# Reading a Binder Interface, One Mutation at a Time

The target is the bacterial bifunctional deaminase-reductase C-terminal domain-containing protein from Verrucomicrobiota.

Target sequence: MVVTLIAAQSVDGFITRHDQPGSGFTSQADKHHFRTSLRDFDVRIMGATTYRVTRDITRRGLAANRLQVVMTRQPEAFRSDVVPGQLEFFDSQPDSLLSQLVSRGYQRCALLGGAQIHSLFLEAEAVDSLWLTIEPVLFGHGTHLIARTADIRLQLLSSEALSADTLLLKYQVVRT

Starting binder sequence: MTEEERLSYLFLNEQFGKEELDKLFSLNSKEEQFEAFKEVVRDVLPGTPGLTEEELNEFSRGLFEKHFKMIMMMKKAANQ

Computed backbone of the complex, before any changes:
């Protein structure tokens, strides 16, 4: 299975505009890239906070050919939301979750974050690729792409302009 | 701000990009705002089998009404 961390950030490394949560600062070019890219993944992983915010959209968009996974310390709280094979809730470590998904035949996973989920999967050495949109803005303050100290090496696979001022970088995570 | 308002604020900032929010806030009629809102909902519900235009419209109306108060609050704040 290939796990891709997909995110957008300011030039100076923030995934939020200051204390404003969410990705409302990102360009139309990034939104189009993000929405188009998600169609190529058979698994999406998000945190419980993201699910609570997006619940109506997530549930309306369920499909038999893809699984949406919500990581939560309290999967029992979401028991009535479960749709086997389409929407599932786990209190698992990344390695345990991904091993289960591999055994079920899943191949391409999009890791949606945020920063705590990014750190959790990176620390478990569970991220293979990073697709990073760089928006043409400096914030000086906000939530960083990762929540905890790390020293992770990346190899650039490609770079392209999504628009005149927005850049998409694709990296492979270098594992030892 | 109530928990419901907080979740609505987070939803709008998660699902909408800058240009999409700017467009939504620039429109003066509720019906025009709904049509712009629906187009974003269409884009975030990728390739759902069996989703008809009528089903999209009905779902988008329910969701738009749920978030309309927050849309207007954010529009007002953007003009200050």
């Amino acid at each position: 299975m290939v796990v891709t961390l997909i995110a957008a950030q300011s030039v100076d490394g923030f995934i939020t505009r200051h204390d404003q949560p969410g990705s409302g600062f990102t360009s139309q070019a990034d939104k189009h890239h993000f929405r188009t890219s998600l169609r190529d993944f058979d698994v999406r992983i998000m945190g419980a906070t993201t699910y609570r915010v997006t619940r109506d959209i997530t549930r309306r968009g369920l499909a038999a050919n893809r699984l949406q996974v919500v990581m939560t310390r309290q999967p029992e709280a979401f028991r009535s939301d479960v749709v086997p094979g389409q929407l599932e809730f786990f209190d698992s470590q990344p390695d345990s979750l991904l091993s289960q998904l591999v055994s079920r035949g899943y191949q391409r996973c999009a890791l949606l974050g945020g920063a705590q989920i990014h750190s959790l999967f990176l620390e478990a050495e569970a991220v293979d690729s990073l697709w990073l949109t760089i928006e043409p803005v400096l914030f000086g303050h906000g939530t960083h792409l990762i929540a905890r100290t790390a020293d992770i090496r990346l190899q650039l696979l490609s770079s392209e302009a999504l628009s005149a001022d927005t850049l998409l970088l694709k990296y492979q995570v270098v594992r030892t | 701000m109530t928990e419901e308002e907080r979740l609505s604020y987070l939803f709008l900032n998660e699902q909408f990009g800058k240009e999409e929010l700017d467009k939504l806030f620039s429109l003066n009629s509720k019906e025009e705002q709904f049509e712009a809102f629906k187009e974003v909902v269409r884009d975030v519900l990728p390739g759902t089998p069996g989703l008809t235009e009528e089903e999209l419209n009905e779902f988008s109306r329910g969701l738009f009404e749920k978030h309309f108060k927050m849309i207007m609050m954010m529009k007002k704040a953007a003009n200050q």

Every structure and every outcome below came from a prediction model's view of the interface, not from a laboratory measurement.

## The first two helices beside the target's loop 20–27

The first trial took the starting design as the working design and applied Tyr9Ile, in the binder's helix 1. What Tyr9Ile did, basically, was reduce predicted binding, and by a large margin. In the working design, Tyr9 packed against the target's Pro21. Ile9 kept no steady contact with the target. Nearby, binder residue Asn13 lost its backbone pairing with the target's Ser23, while Glu14 picked up a hydrogen bond to that same serine. A likely reason is the loss of the aromatic ring: a flat ring stacks well on proline, and the smaller, branched isoleucine offers less surface. The working design stayed as it was.

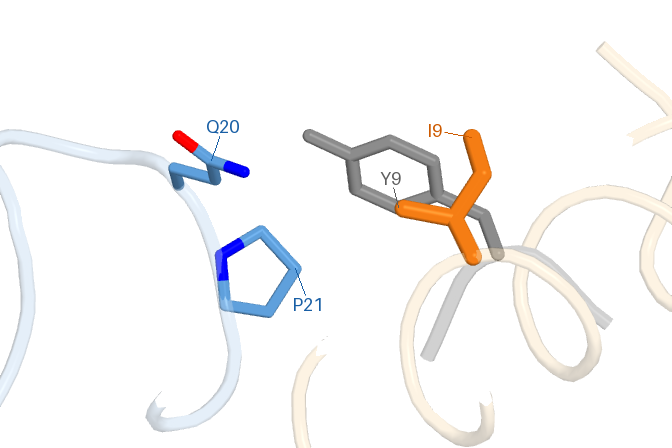
Tyr9Ile beside the target's Gln20 and Pro21, with the old side chain in gray, the new one in orange and the target's residues in blue. Only one of the repeated predictions is pictured each time, with dashes for its possible hydrogen bonds; the description keeps to bonds found in a majority of the models.

The next trial moved to helix 2 with Glu19Thr. Following Glu19Thr, predicted binding to the target was greatly reduced. Glu19 had packed on the target's Ser27 and Gln28, and its side chain had formed a hydrogen bond to the backbone of Gln28. Thr19 held no steady contact. The change was felt in helix 1 too: Tyr9 no longer packed on Pro21, and two backbone hydrogen bonds disappeared, from Asn13 to Ser23 and from Gln15 to Arg35. Small gains, Glu14 packing on Gly22 and the backbone of Asp43 bonding to Arg35, came nowhere near offsetting this in the prediction. Threonine is shorter than glutamate and carries no charge, so it probably could not reach the same partners. The mutation was dropped.

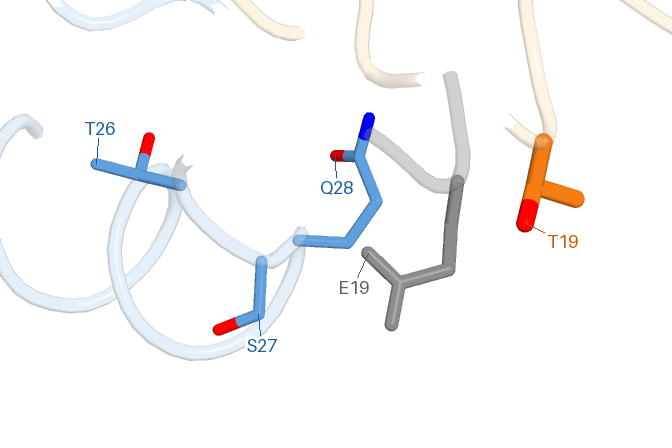
Glu19Thr beside the target's Thr26, Ser27 and Gln28.

## Helix 4 on the target's 56–60 helix, and helix 1 again

Phe59His changed a residue in helix 4. The variant was computed to be strongly affinity-lowering. Phe59 had packed on three target residues, Asp56, Ile57 and Arg60. With His59, the model could not settle on a reliable placement for the complex, so there are no new contacts to compare. Histidine keeps an aromatic ring but is smaller and more polar than phenylalanine, which may suit the greasy Ile57 less well. The working design kept Phe59.

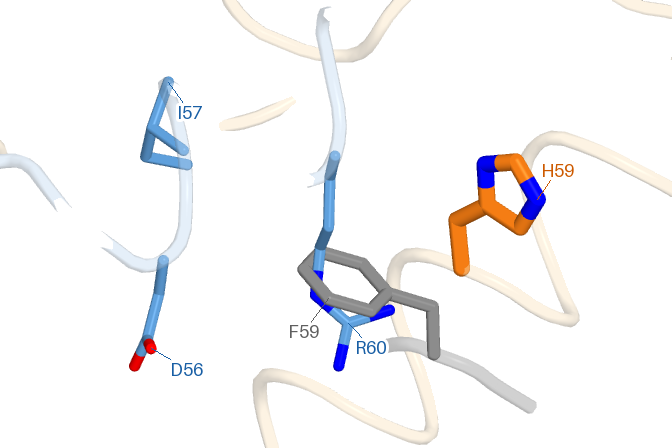
Phe59His beside the target's Asp56, Ile57 and Arg60.

Back in helix 1, the next mutation was Leu7Val. In terms of binding the target, Leu7Val presumably made the binder about on par with the working design. Leu7 sat at the edge of the interface, only grazing the target's Val53, and Val7 did the same. Both side chains are nonpolar and differ by a single carbon, so swapping one for the other at so light a contact probably had little to act on. With no predicted advantage, the mutation was not carried forward.

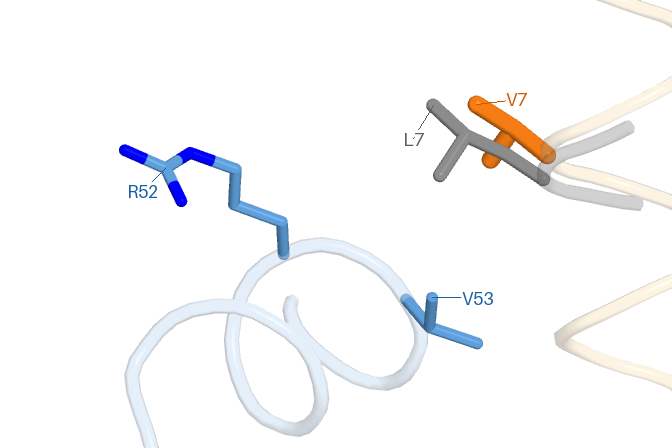
Leu7Val beside the target's Arg52 and Val53.

Glu14Tyr came next, also in helix 1. What Glu14Tyr did, basically, was boost predicted binding. Before the change, Glu14 touched the target through its backbone, which formed a hydrogen bond to Lys31. That bond survived, and the new tyrosine side chain also packed on the target's Thr50 and Thr54. Elsewhere, Pro46 began to pack on Arg66, while Glu19 lost its packing on Gln28. The likeliest reason is added contact surface: a large aromatic side chain can cover the two threonines, which the glutamate had left untouched. Glu14Tyr was carried forward, and the working design now had Tyr14.

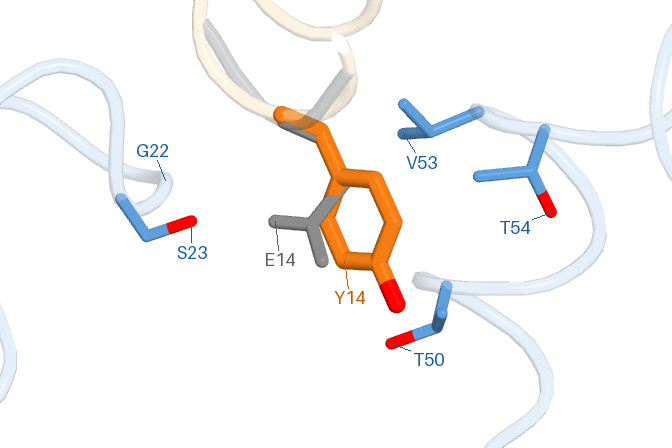
Glu14Tyr beside the target's Gly22, Ser23, Thr50, Val53 and Thr54.

The following trial returned to helix 4 with Phe59Leu. Following Phe59Leu, predicted binding to the target was greatly reduced. Phe59 still packed on Asp56, Ile57 and Arg60 in the working design, and once more the replacement left the model without a dependable pose, so the lost contacts cannot be traced one by one. Leucine is as nonpolar as the position could ask for, yet it lacks the ring. Taken with the histidine result, this suggests that neither greasiness alone nor a ring alone is enough here. Phe59 was retained.

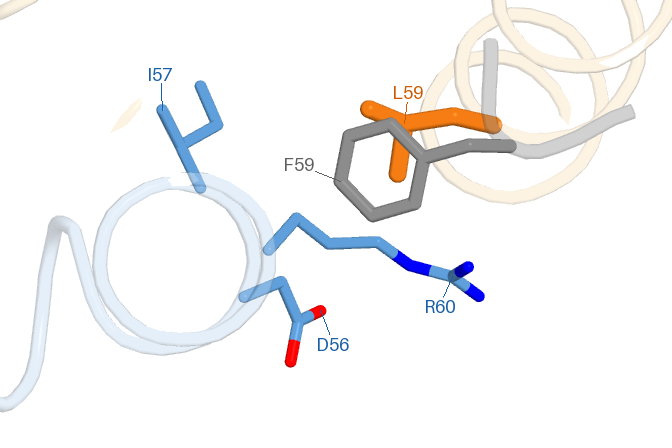
Phe59Leu beside the target's Asp56, Ile57 and Arg60.

## Helices 2, 3 and 4

Val41Tyr altered helix 3. The variant was predicted to be strongly affinity-lowering. Val41 made only a glancing contact with the target's Ile57, so little direct binding was at stake. Even so, the model found no trustworthy pose with Tyr41. Tyrosine is far bulkier than valine, and a plausible inference is that there was no room for it at this spot, though without a reliable pose that cannot be checked. The mutation was set aside.

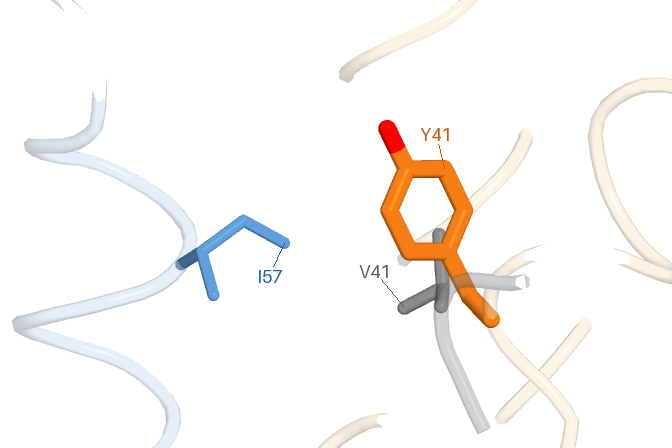
Val41Tyr beside the target's Ile57.

Leu21Pro placed a proline in helix 2. In terms of binding the target, Leu21Pro presumably made the binder far inferior to the working design. Leu21 had merely brushed the target's Gly24, and Pro21 of the binder had no steady contact at all. The larger changes lay in helix 1, where three backbone hydrogen bonds vanished: Asn13 to Ser23, Tyr14 to Lys31 and Gln15 to Arg35. Tyr14 shifted to pack on Gly22 and Val53, and the backbone of Asp43 gained a bond to Arg35. Proline has no backbone hydrogen to give and tends to kink a helix, so a distorted helix 2 probably disturbed its neighbor. Leu21 stayed.

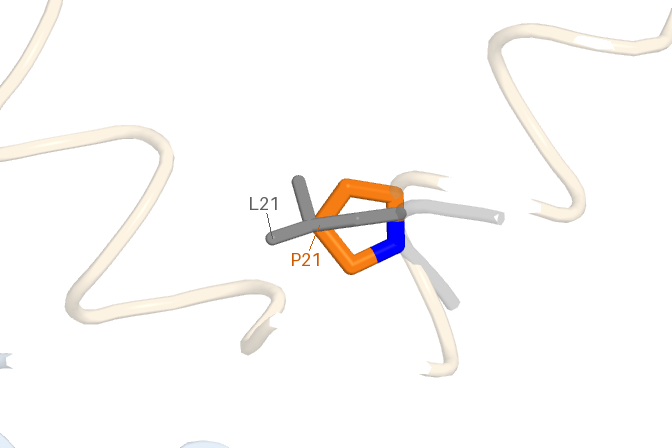
Leu21Pro, with the earlier binder laid onto the new pose; no target residue lies close enough to be drawn.

Phe59Lys tested helix 4 with a charged side chain. What Phe59Lys did, basically, was reduce predicted binding by a wide margin. The phenylalanine's packing on Asp56, Ile57 and Arg60 was again at stake, and again no reliable pose emerged. Lysine is long and positively charged. It might have been drawn to Asp56, but it would also sit near the like-charged Arg60 and would probably cover Ile57 poorly. The working design kept its phenylalanine.

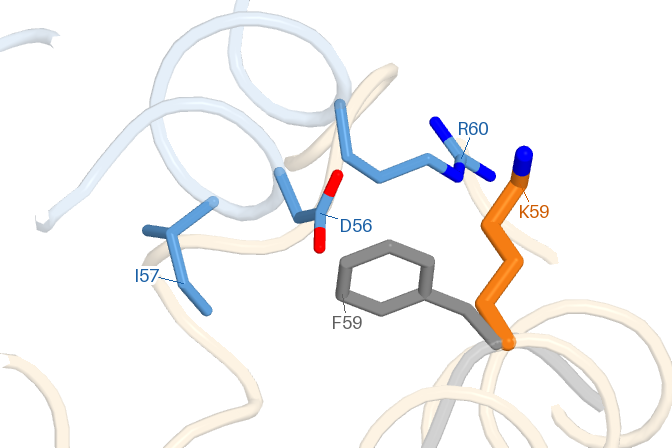
Phe59Lys, laid onto the earlier design's pose, beside the target's Asp56, Ile57 and Arg60.

## The face of helix 1

Gln15Tyr changed the residue next to Tyr14. Following Gln15Tyr, predicted binding to the target was enhanced. Gln15 had relied on its backbone, which bonded to the target's Arg35. Tyr15 kept that bond and added side-chain packing on Thr54 and Ile57. Leu7 also came into play, packing on Arg52 and Val53. There was a price: Asn13's paired backbone bonds with Ser23 and Gly24 gave way to a single backbone hydrogen bond to Ser23, and Lys18 lost its backbone pairing with Gly24. The ring's extra nonpolar surface probably outweighed those losses. The mutation was carried forward, so Tyr14 and Tyr15 now stood side by side.

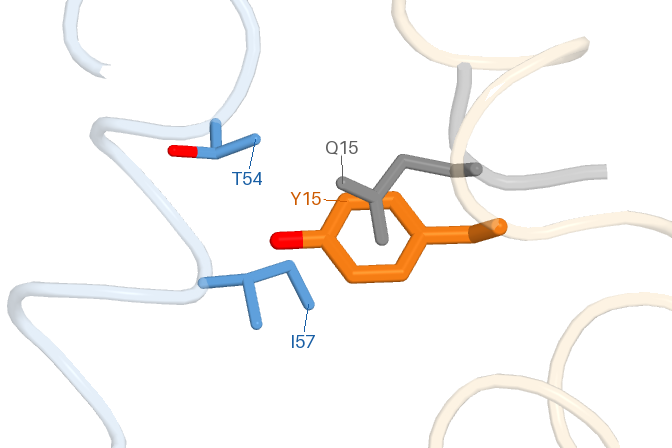
Gln15Tyr beside the target's Thr54 and Ile57.

Arg6Met came next, near the start of helix 1. The variant was predicted to be essentially affinity-preserving. Arg6 had no steady contact with the target, whereas Met6 packed on Pro21. A new nonpolar contact might be expected to help, but the prediction showed no clear benefit, and the contacts do not explain why. Arg6 remained.

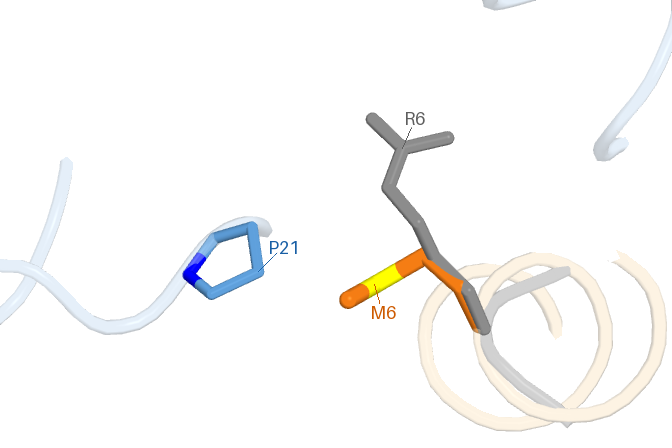
Arg6Met beside the target's Pro21.

Leu10Val shortened a side chain in the same helix. In terms of binding the target, Leu10Val presumably made the binder inferior to the working design, a plain drop rather than a drastic one. Leu10 packed on the target's Pro21 and Val53, and Val10 still touched both. The losses were around it: Leu7 let go of Arg52 and Val53, and Glu19 stopped packing on Ser27, while Tyr9 gained a hydrogen bond to Gln20. Valine is one carbon smaller, so it probably filled the space less fully and let its neighbors shift. Leu10 was kept.

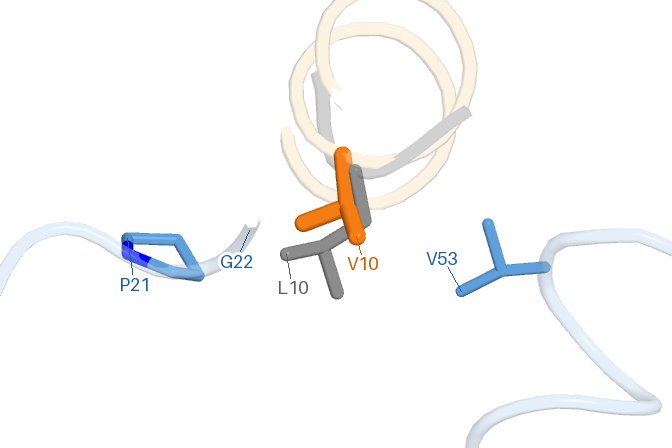
Leu10Val beside the target's Pro21, Gly22 and Val53.

## The loops between the helices

Pro46Ala fell in the loop after helix 3. What Pro46Ala did, basically, was boost predicted binding. Pro46 had packed on the target's Arg39, and the smaller Ala46 hardly reached it. The one gain was farther along the loop, where Pro49 came to pack on Ala63. Alanine is less rigid than proline, which may have let the loop settle differently, but the contacts alone do not account for the improvement. The mutation was carried forward.

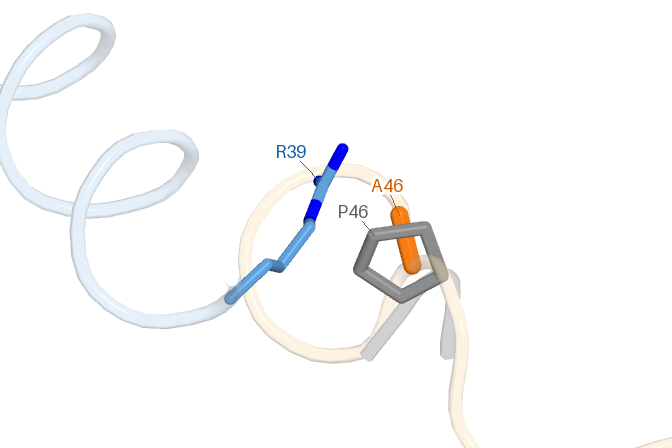
Pro46Ala beside the target's Arg39.

Gly17Ala changed the short loop between helices 1 and 2. Following Gly17Ala, predicted binding to the target was about unaltered. Gly17 lay lightly against Thr26, Ser27, Gln28, Lys31 and Arg35, and Ala17 packed more firmly on Gln28 and Lys31. Meanwhile, Asp43 lost a hydrogen bond to His32. The added methyl group is small, and its gain may simply have been balanced by that loss. Gly17 stayed in place.

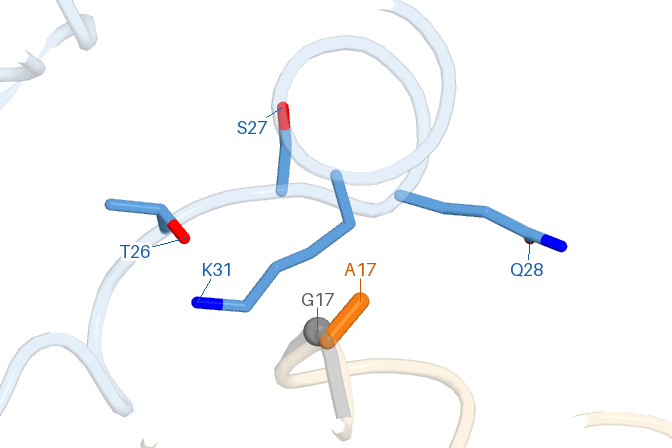
Gly17Ala beside the target's Thr26, Ser27, Gln28 and Lys31.

Ala46Asp revisited the loop after helix 3. The variant was predicted to be roughly affinity-preserving. Where Ala46 barely met Arg39, Asp46 packed on it and formed a salt bridge, as opposite charges readily do. Yet no clear gain was predicted. One possible reason is that both charged groups must give up some of their contact with water to pair, which can cancel much of the benefit. Ala46 was kept.

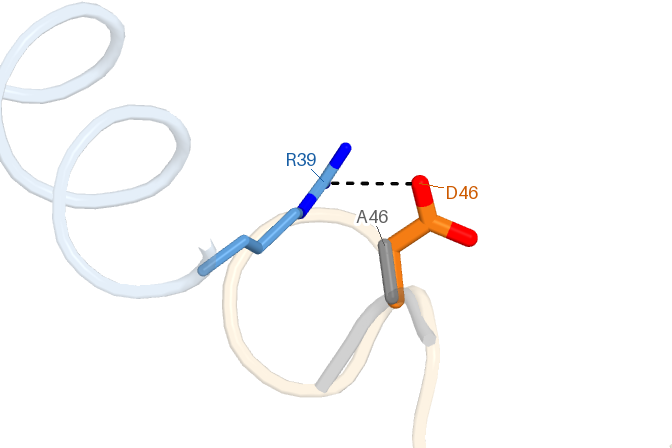
Ala46Asp beside the target's Arg39.

## The complete interface

The overall best design was therefore the starting binder with Glu14Tyr, Gln15Tyr and Pro46Ala, predicted to bind far better than the start.

Final binder sequence: MTEEERLSYLFLNYYFGKEELDKLFSLNSKEEQFEAFKEVVRDVLAGTPGLTEEELNEFSRGLFEKHFKMIMMMKKAANQ

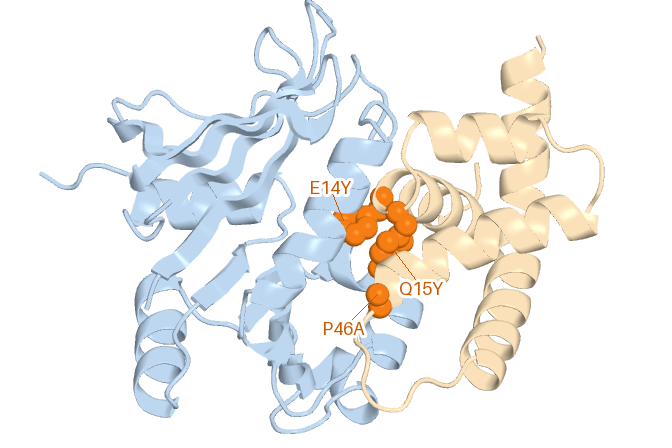
The whole final complex, with the target in pale blue, the binder in pale orange and the side chains that differ from the start as orange spheres.

## What this target wants from a binder

The predictions favor a broad nonpolar and aromatic face on helix 1. Position 9 wants an aromatic side chain against Pro21, judging by the one replacement tried. Position 10 wants leucine's full size against Pro21 and Val53. Positions 14 and 15 did better with tyrosine, which reaches Thr50, Thr54 and Ile57 while the backbone keeps its bonds to Lys31 and Arg35.

On helix 2, position 19 favors glutamate, which can reach Ser27 and Gln28. On helix 4, position 59 favors phenylalanine over Asp56, Ile57 and Arg60; histidine, leucine and lysine all fared far worse.

The predictions also advise against proline at position 21 in helix 2 and against tyrosine at position 41, even though the residues there hardly touch the target. Positions 6, 7 and 17 tolerated the single changes tried. At position 46, alanine was favored over proline and aspartate matched it, so a salt bridge to Arg39 appears optional. An added contact, then, is a reason to test a mutation, not a promise of stronger predicted binding.